# Side-chain changes in a minibinder against Hsp15

A proline on an exposed β-strand marks the binding site considered here on the ribosome-associated heat shock protein Hsp15. The site combines valine-rich strands with loops bearing histidine, aspartate and arginine.

Target sequence: MRLDKFLWFTRLTKTRTLAQALAAEGHLRIDGRAVDRAHAEVRVGQVLSFPLHGRVRVLRVLALPARRGSAPEAQACYDDLAPPPQAANVSQQAASD

Starting binder, 63 residues: QNFFSKATLKRIKRRINDLAERTWERYSERAPRSPEVQALLVRAEALFVLMDDMLSRMIARAQ

Folding the sequences together gives this model.
């Protein structure tokens, strides 16, 4: 499944544009290897790691969604391996806005 | 005076990404059967991603 579609369908990003940008920026890794293409392939069992909204996400792919489903459907597609720490030291947003 | 040129920051970023790939390759096969190895691998991965993001922001601001 395309990486940008996975990010969009699983509601990891709020917009398709952010999913495409995140996949193309070269900061997302699949099984420890950086990718820089929005059409990079995602498979069940792979681990994705990437920065998002001042936080680092590390998650294992459990299923490949066929559509942008409900939040419960989306969350069932992955296992969050790095849930938020008690002190969210990256909660401060960079002055990028 | 800037201590880190854009070229120096890019070189550090490449070395960090290379280390992250090697770390994943070395330990990812053991992680499924060892909760401790999995926890360490996930924490290391998160740290590498954080450092890479910070370096990219610094590179974008460098002259």
């Amino acid at each position: 499944m395309r990486l940008d579609k996975f990010l969009w369908f699983t509601r990891l990003t709020k917009t398709r544009t952010l999913a495409q940008a995140l996949a193309a920026e070269g900061h997302l890794r699949i099984d420890g290897r950086a990718v820089d293409r929005a059409h990079a392939e995602v498979r069940v069992g792979q681990v994705l790691s990437f920065p998002l909204h001042g936080r680092v996400r590390v998650l294992r792919v459990l299923a490949l969604p066929a559509r942008r489903g409900s939040a419960p459907e989306a969350q069932a597609c992955y296992d969050d391996l790095a849930p938020p720490p008690q002190a969210a030291n990256v909660s401060q947003q960079a002055a990028s806005d | 005076q800037n201590f880190f040129s854009k070229a120096t920051l890019k070189r550090i970023k490449r070395r960090i990404n290379d280390l992250a790939e090697r770390t994943w390759e070395r330990y990812s096969e053991r992680a499924p059967r060892s909760p401790e190895v999995q926890a360490l691998l996930v924490r290391a991965e998160a740290l590498f991603v954080l450092m890479d993001d910070m370096l990219s922001r610094m590179i974008a601001r460098a002259q």

All structures and binding outcomes described here come from computation, not measurement.

Binder helix 1 lies along the target loop from Asp31 to Arg33, while helix 2 crosses the strands carrying Pro51, Val56 and Val58. Each variant is made from, and compared with, the best binder so far, called the reference.

## 1. K13N and E25W

If K13N and E25W are applied to helix 1, predicted binding falls sharply. In the reference, Lys13 grazes target His27 and Glu25 forms a salt bridge with target Arg33. The variant cannot be placed reliably. Losing the charge pair may contribute, but the two changes are not separated.

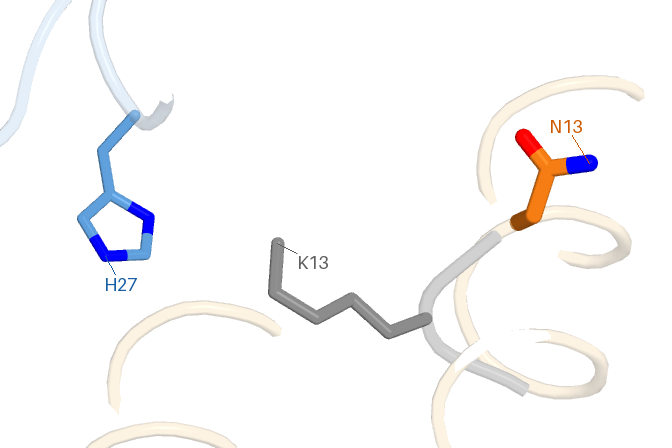
K13N near target His27, with the variant overlaid on the reference pose (old side chain gray, new one orange, target residues blue). Each close-up shows one of several predicted models, with close polar atoms joined by dashes; the discussion ignores those that don't recur across predictions.

## 2. W24K

With W24K in place, the target is expected to be engaged far worse than by the reference. Trp24 on helix 1 rests against target Asp31, Gly32 and Val47 and hydrogen-bonds to the Asp31 backbone. No dependable pose emerges with lysine, whose flexible, charged chain probably cannot replace a broad ring.

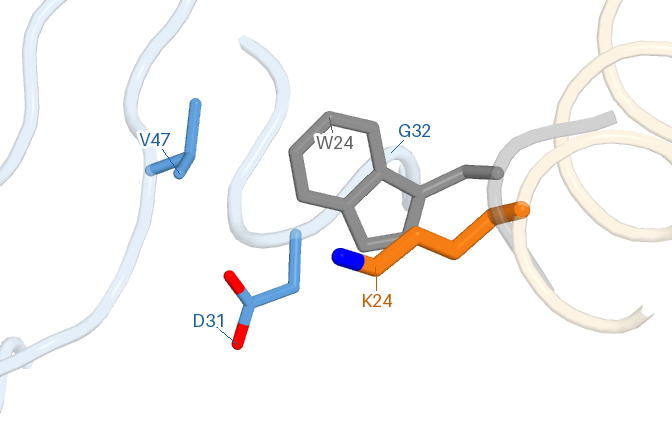
W24K with target Asp31, Gly32 and Val47.

## 3. F48L

Variant F48L, on helix 2, has lower computed affinity than the reference. Phe48 has no consistent target contact, yet the leucine variant's placement is uncertain. The contacts do not explain the loss; the ring may support the binder's own fold.

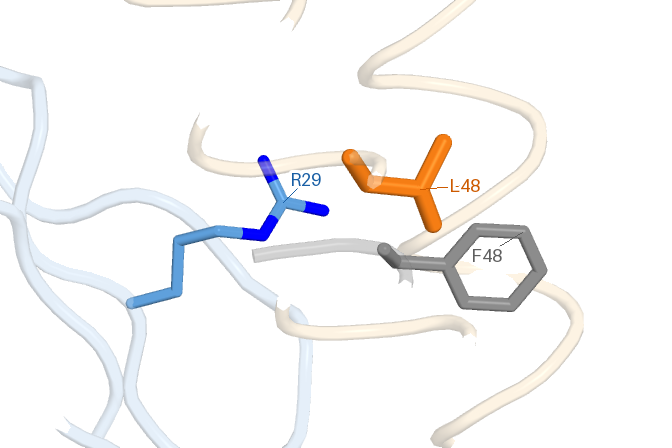
F48L near target Arg29.

## 4. N17Q

N17Q leaves the modelled interaction essentially undisturbed. Both amides only brush target Arg29 from helix 1, so the extra methylene appears to add nothing. Asn17 stays.

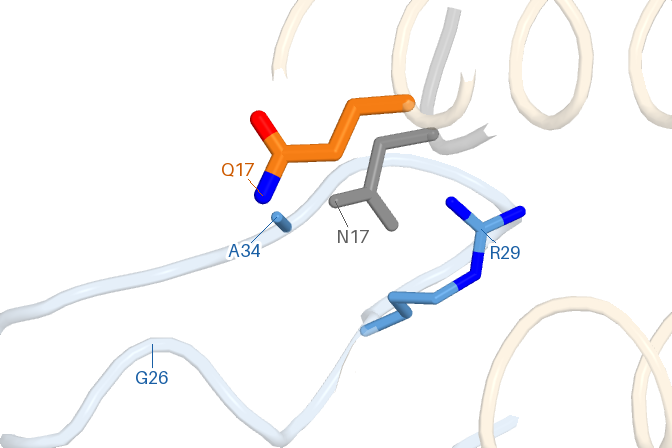
N17Q with target Gly26, Arg29 and Ala34.

## 5. W24F

Under W24F, predicted binding is better, and this variant becomes the reference. Phe24 keeps the packing against target Asp31, Gly32 and Val47 without the backbone hydrogen bond, suggesting that ring fit matters more than that bond.

Elsewhere, binder Asn17 gains a hydrogen bond to target Arg29, and Leu50 meets target Val56. Binder Glu45 loses its salt bridge to Arg29 and its packing against target Ser49, while Asp53 leaves target Pro51.

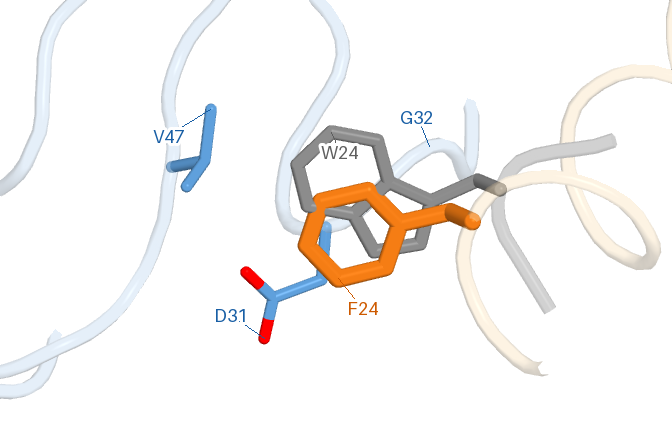
W24F against target Asp31, Gly32 and Val47.

## 6. D53I

If the binder is changed by D53I, it is predicted to bind far more strongly. Asp53 on helix 2 only skims target His27, whereas Ile53 packs against both His27 and Pro51. A branched hydrocarbon plausibly covers these rings without the cost of stripping water from a carboxylate. The change is carried forward.

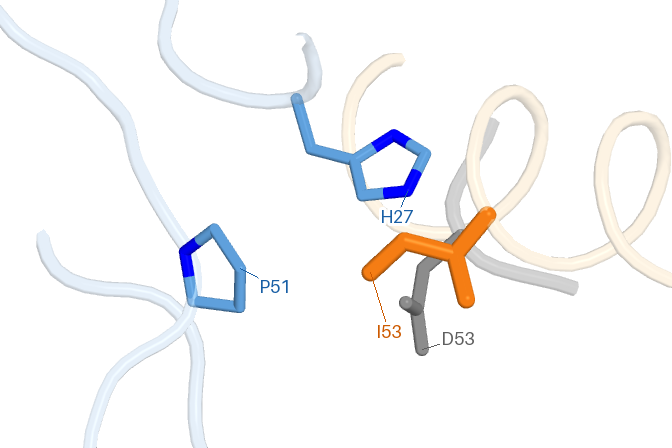
D53I with target His27 and Pro51.

## 7. Q38L and A46Y

If Q38L and A46Y are applied to helix 2, computed binding stays about flat. Gln38 lightly touches target Leu81, and Leu38 adds only a glancing contact with target Arg60. Tyr46 rests on target Val56 as alanine does, finding no new partner despite its size. Neither change is kept.

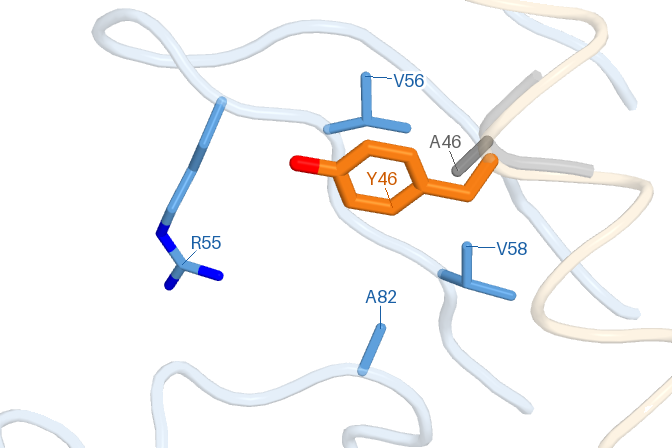
A46Y with target Arg55, Val56, Val58 and Ala82.

## 8. F24Y and V49A

With F24Y and V49A in place, modelled engagement is far worse than for the reference. Tyr24 retains the ring packing and adds a hydrogen bond to target Asp31. Binder Val49, on helix 2, contacts target Ser49, Phe50, Pro51 and Val56, but alanine reaches only Val56. Target Arg29 also trades its bonds with binder Asn17 and Asp52 for bonds with Glu45. A gap at binder position 49 is a likely cause, although neither change is tested alone.

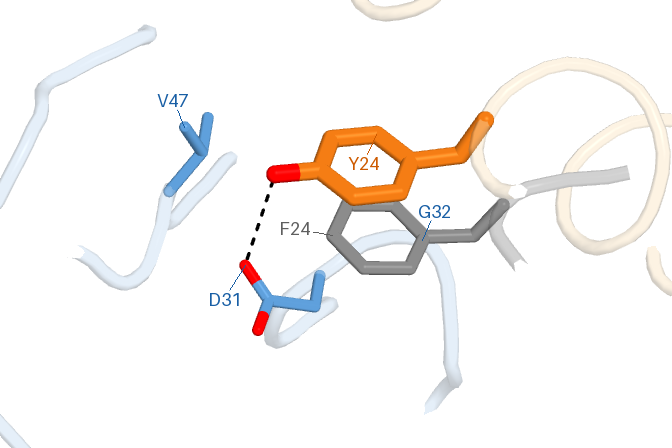
F24Y with target Asp31, Gly32 and Val47.

## 9. I53S

Variant I53S has greatly decreased predicted affinity. Serine still meets target His27 but gives up Pro51. Binder Asp52 loses its salt bridge to target Arg29, which now touches Val49. The result supports a need for nonpolar bulk over the proline.

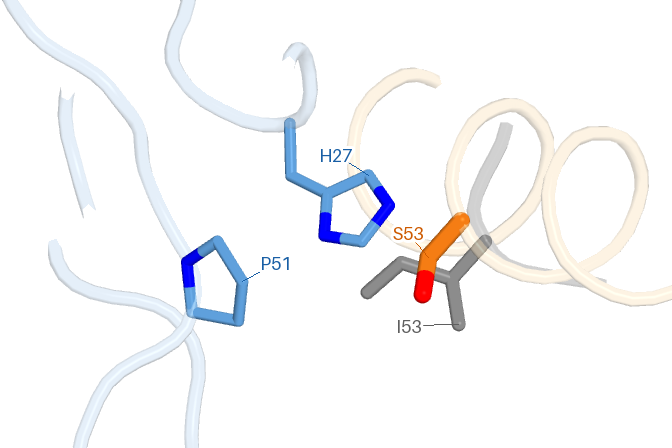
I53S beside target His27 and Pro51.

## 10. V42W

Due to V42W, the computed interaction is undermined. Val42 on helix 2 sits against target Val58, Leu81 and Ala82; tryptophan exchanges Ala82 for Val47. Binder Glu21 gains a salt bridge to target Arg33, but Glu45 loses its hydrogen bond to target Ser49. The indole may be too large to leave the helix seated as before.

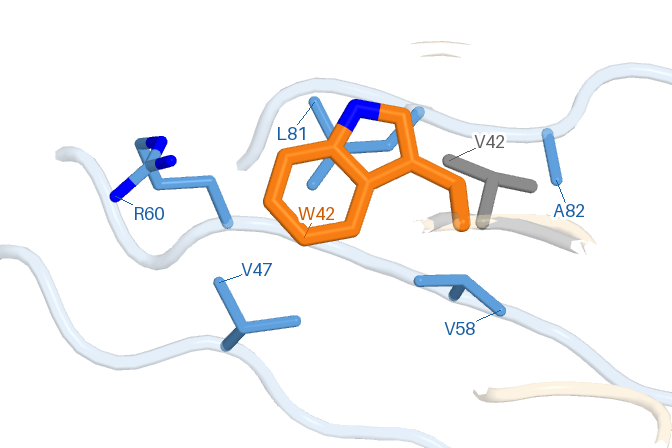
V42W among target Val47, Val58, Arg60, Leu81 and Ala82.

## 11. P32K and A46I

Under P32K and A46I, binding is predicted to improve, and both changes enter the reference. Binder Pro32, at the end of helix 1, has no regular target contact, while Lys32 approaches the similarly charged target Arg60. Ile46, like alanine, lies on target Val56, and binder Glu45 no longer rests on target Val58. Isoleucine may bury more surface, but the contacts do not clearly explain the gain or assign it to either change.

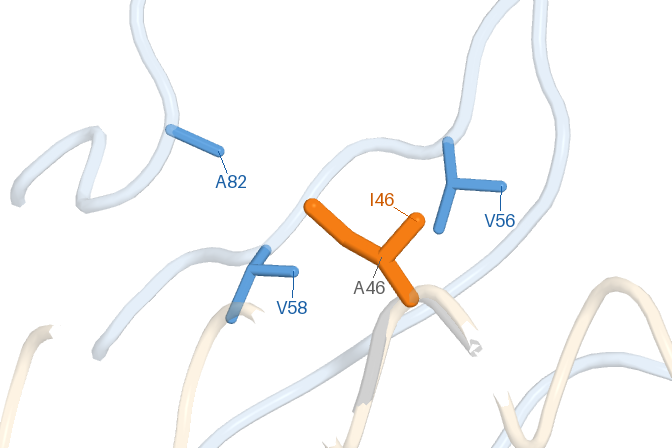
A46I with target Val56, Val58 and Ala82.

## 12. V49Y and S56Q

If the binder carries V49Y and S56Q, it is expected to bind far less strongly. In the reference, Val49 nestles among target Ser49, Phe50, Pro51 and Val56, while binder Ser56, further along helix 2, grazes target His27. The variant yields no reliable complex. Crowding by tyrosine is plausible, though a contribution from glutamine cannot be excluded.

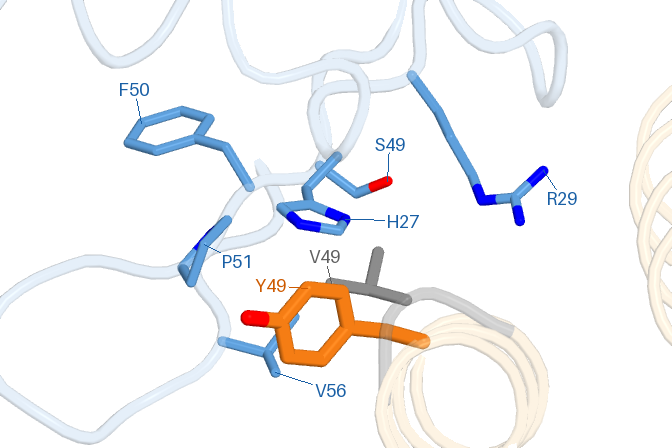
V49Y with target His27, Arg29, Ser49, Phe50, Pro51 and Val56.

## 13. E45N and F48Q

If E45N and F48Q are applied to helix 2, predicted binding goes down. Asn45 preserves the hydrogen bond to target Ser49 and adds packing there, and Gln48, like phenylalanine, scarcely reaches target Arg29. These contacts leave the decline unexplained, although it echoes the earlier removal of Phe48.

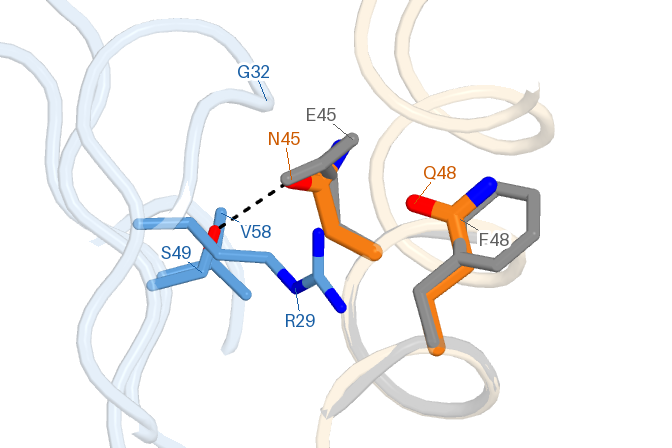
E45N and F48Q with target Arg29, Gly32, Ser49 and Val58.

## 14. I46V

With I46V in place, the target is engaged about as well in the model as by the reference. Both branched side chains lean on target Val56, so isoleucine's extra carbon seems dispensable. The reference keeps Ile46.

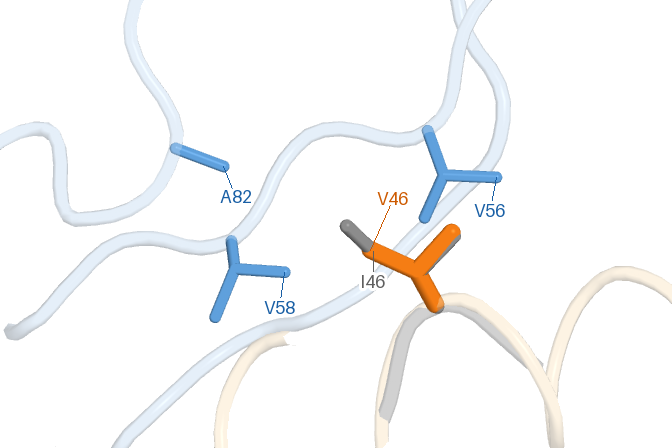
I46V near target Val56, Val58 and Ala82.

## 15. A20Q and F24Y

The variant with A20Q and F24Y roughly matches the reference in computed affinity and is not retained. Ala20 on helix 1 hardly reaches target Arg29 and Gly32; glutamine packs against both and hydrogen-bonds to Arg29, which also gains packing from binder Asp52. Tyr24 again adds a hydrogen bond to target Asp31. The new bonds may merely replace bonds to water. Tolerance of tyrosine here points toward V49A as the main liability in variant 8.

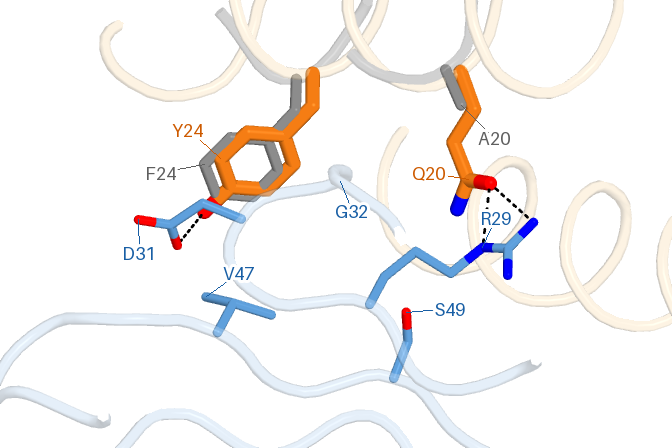
F24Y and A20Q with target Arg29, Asp31, Gly32, Val47 and Ser49.

## 16. I46N and D52N

I46N and D52N leave the predicted interaction largely undisturbed, and neither is adopted. Asn46 still contacts target Val56. On the same helix, Asn52 keeps aspartate's hydrogen bond to target His27 and replaces the Arg29 salt bridge with a hydrogen bond to the target Gly26 backbone. Binder Phe48 settles against Arg29. These gains may offset the lost charge pair.

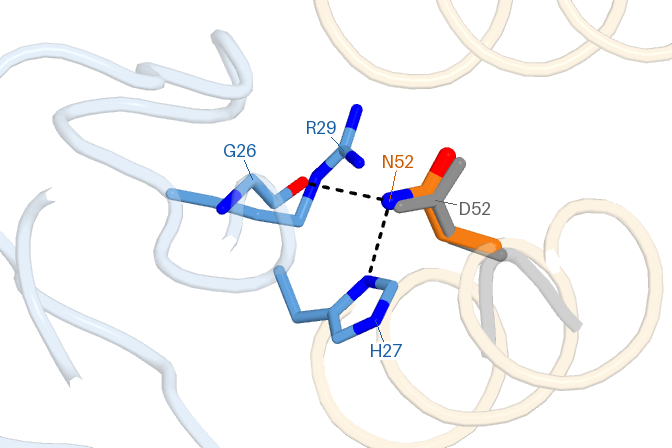
D52N with target Gly26, His27 and Arg29.

## 17. V42L and I53R

Under V42L and I53R, modelled binding is far worse. Leu42 retains target Val58 and Leu81 but loses Ala82. Arg53 still lies against target His27 and Pro51, yet brings a charge to a patch that appears to prefer hydrocarbon. Either change, or both, could be responsible.

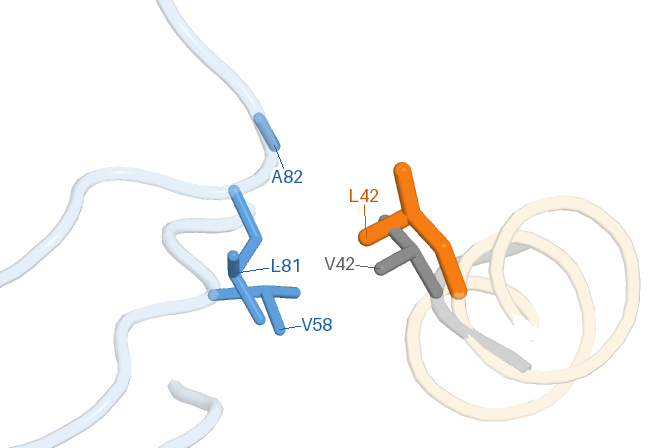
V42L with target Val58, Leu81 and Ala82.

## 18. E21Q

If the binder is changed by E21Q, it is predicted to bind about as strongly. Either residue packs against target Arg33 from helix 1. The variant gains a main-chain hydrogen bond with target Gly32 and loses the salt bridge from binder Asp52 to target Arg29. A charge at position 21 appears unnecessary, and the reference stands.

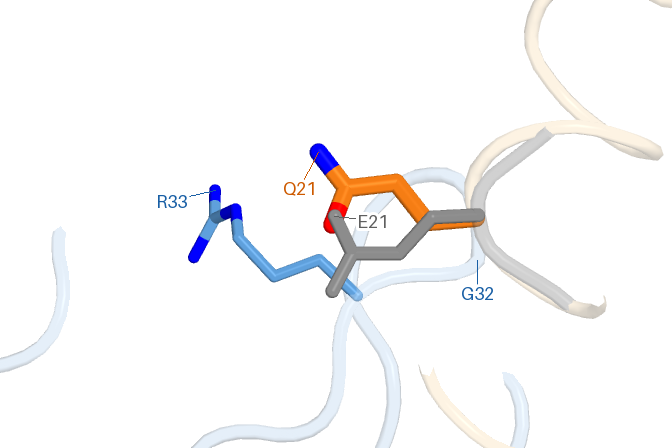
E21Q with target Gly32 and Arg33.

## Final design and target preferences

The best design is variant 11, which carries W24F, P32K, A46I and D53I. It is predicted to bind far better than the starting binder, and its interface is modelled with confidence.

Final sequence: QNFFSKATLKRIKRRINDLAERTFERYSERAKRSPEVQALLVRAEILFVLMDIMLSRMIARAQ

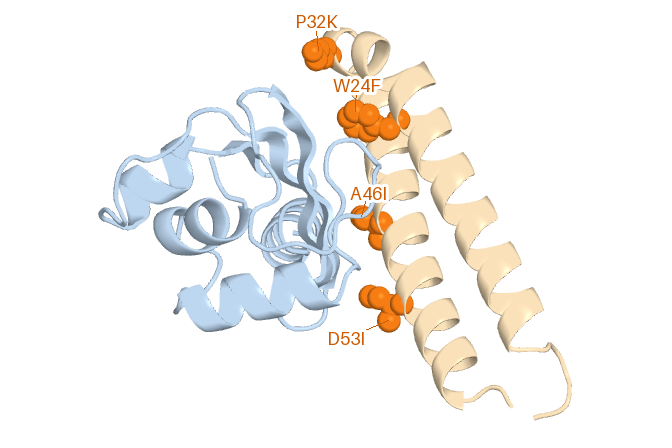
The final complex, with the target pale blue, the binder pale orange and side chains that differ from the start as orange spheres.

The predictions favor closely fitted nonpolar side chains along binder helix 2: isoleucine at 53 over target His27 and Pro51, valine at 49 on the strands, and valine at 42 against target Val58, Leu81 and Ala82. On helix 1 they favor an aromatic ring at 24 against target Asp31, Gly32 and Val47, with phenylalanine ahead of tryptophan. Binder Phe48 is worth keeping despite its sparse contacts.

Binder position 46 accepts varied side chains, and the polar contacts at 17, 21 and 52 tolerate conservative changes. The predictions disfavor lysine at 24, aspartate or serine at 53, and tryptophan at 42. Less directly, paired changes argue against shrinking or enlarging Val49, placing arginine at 53, and replacing Lys13 and Glu25 together.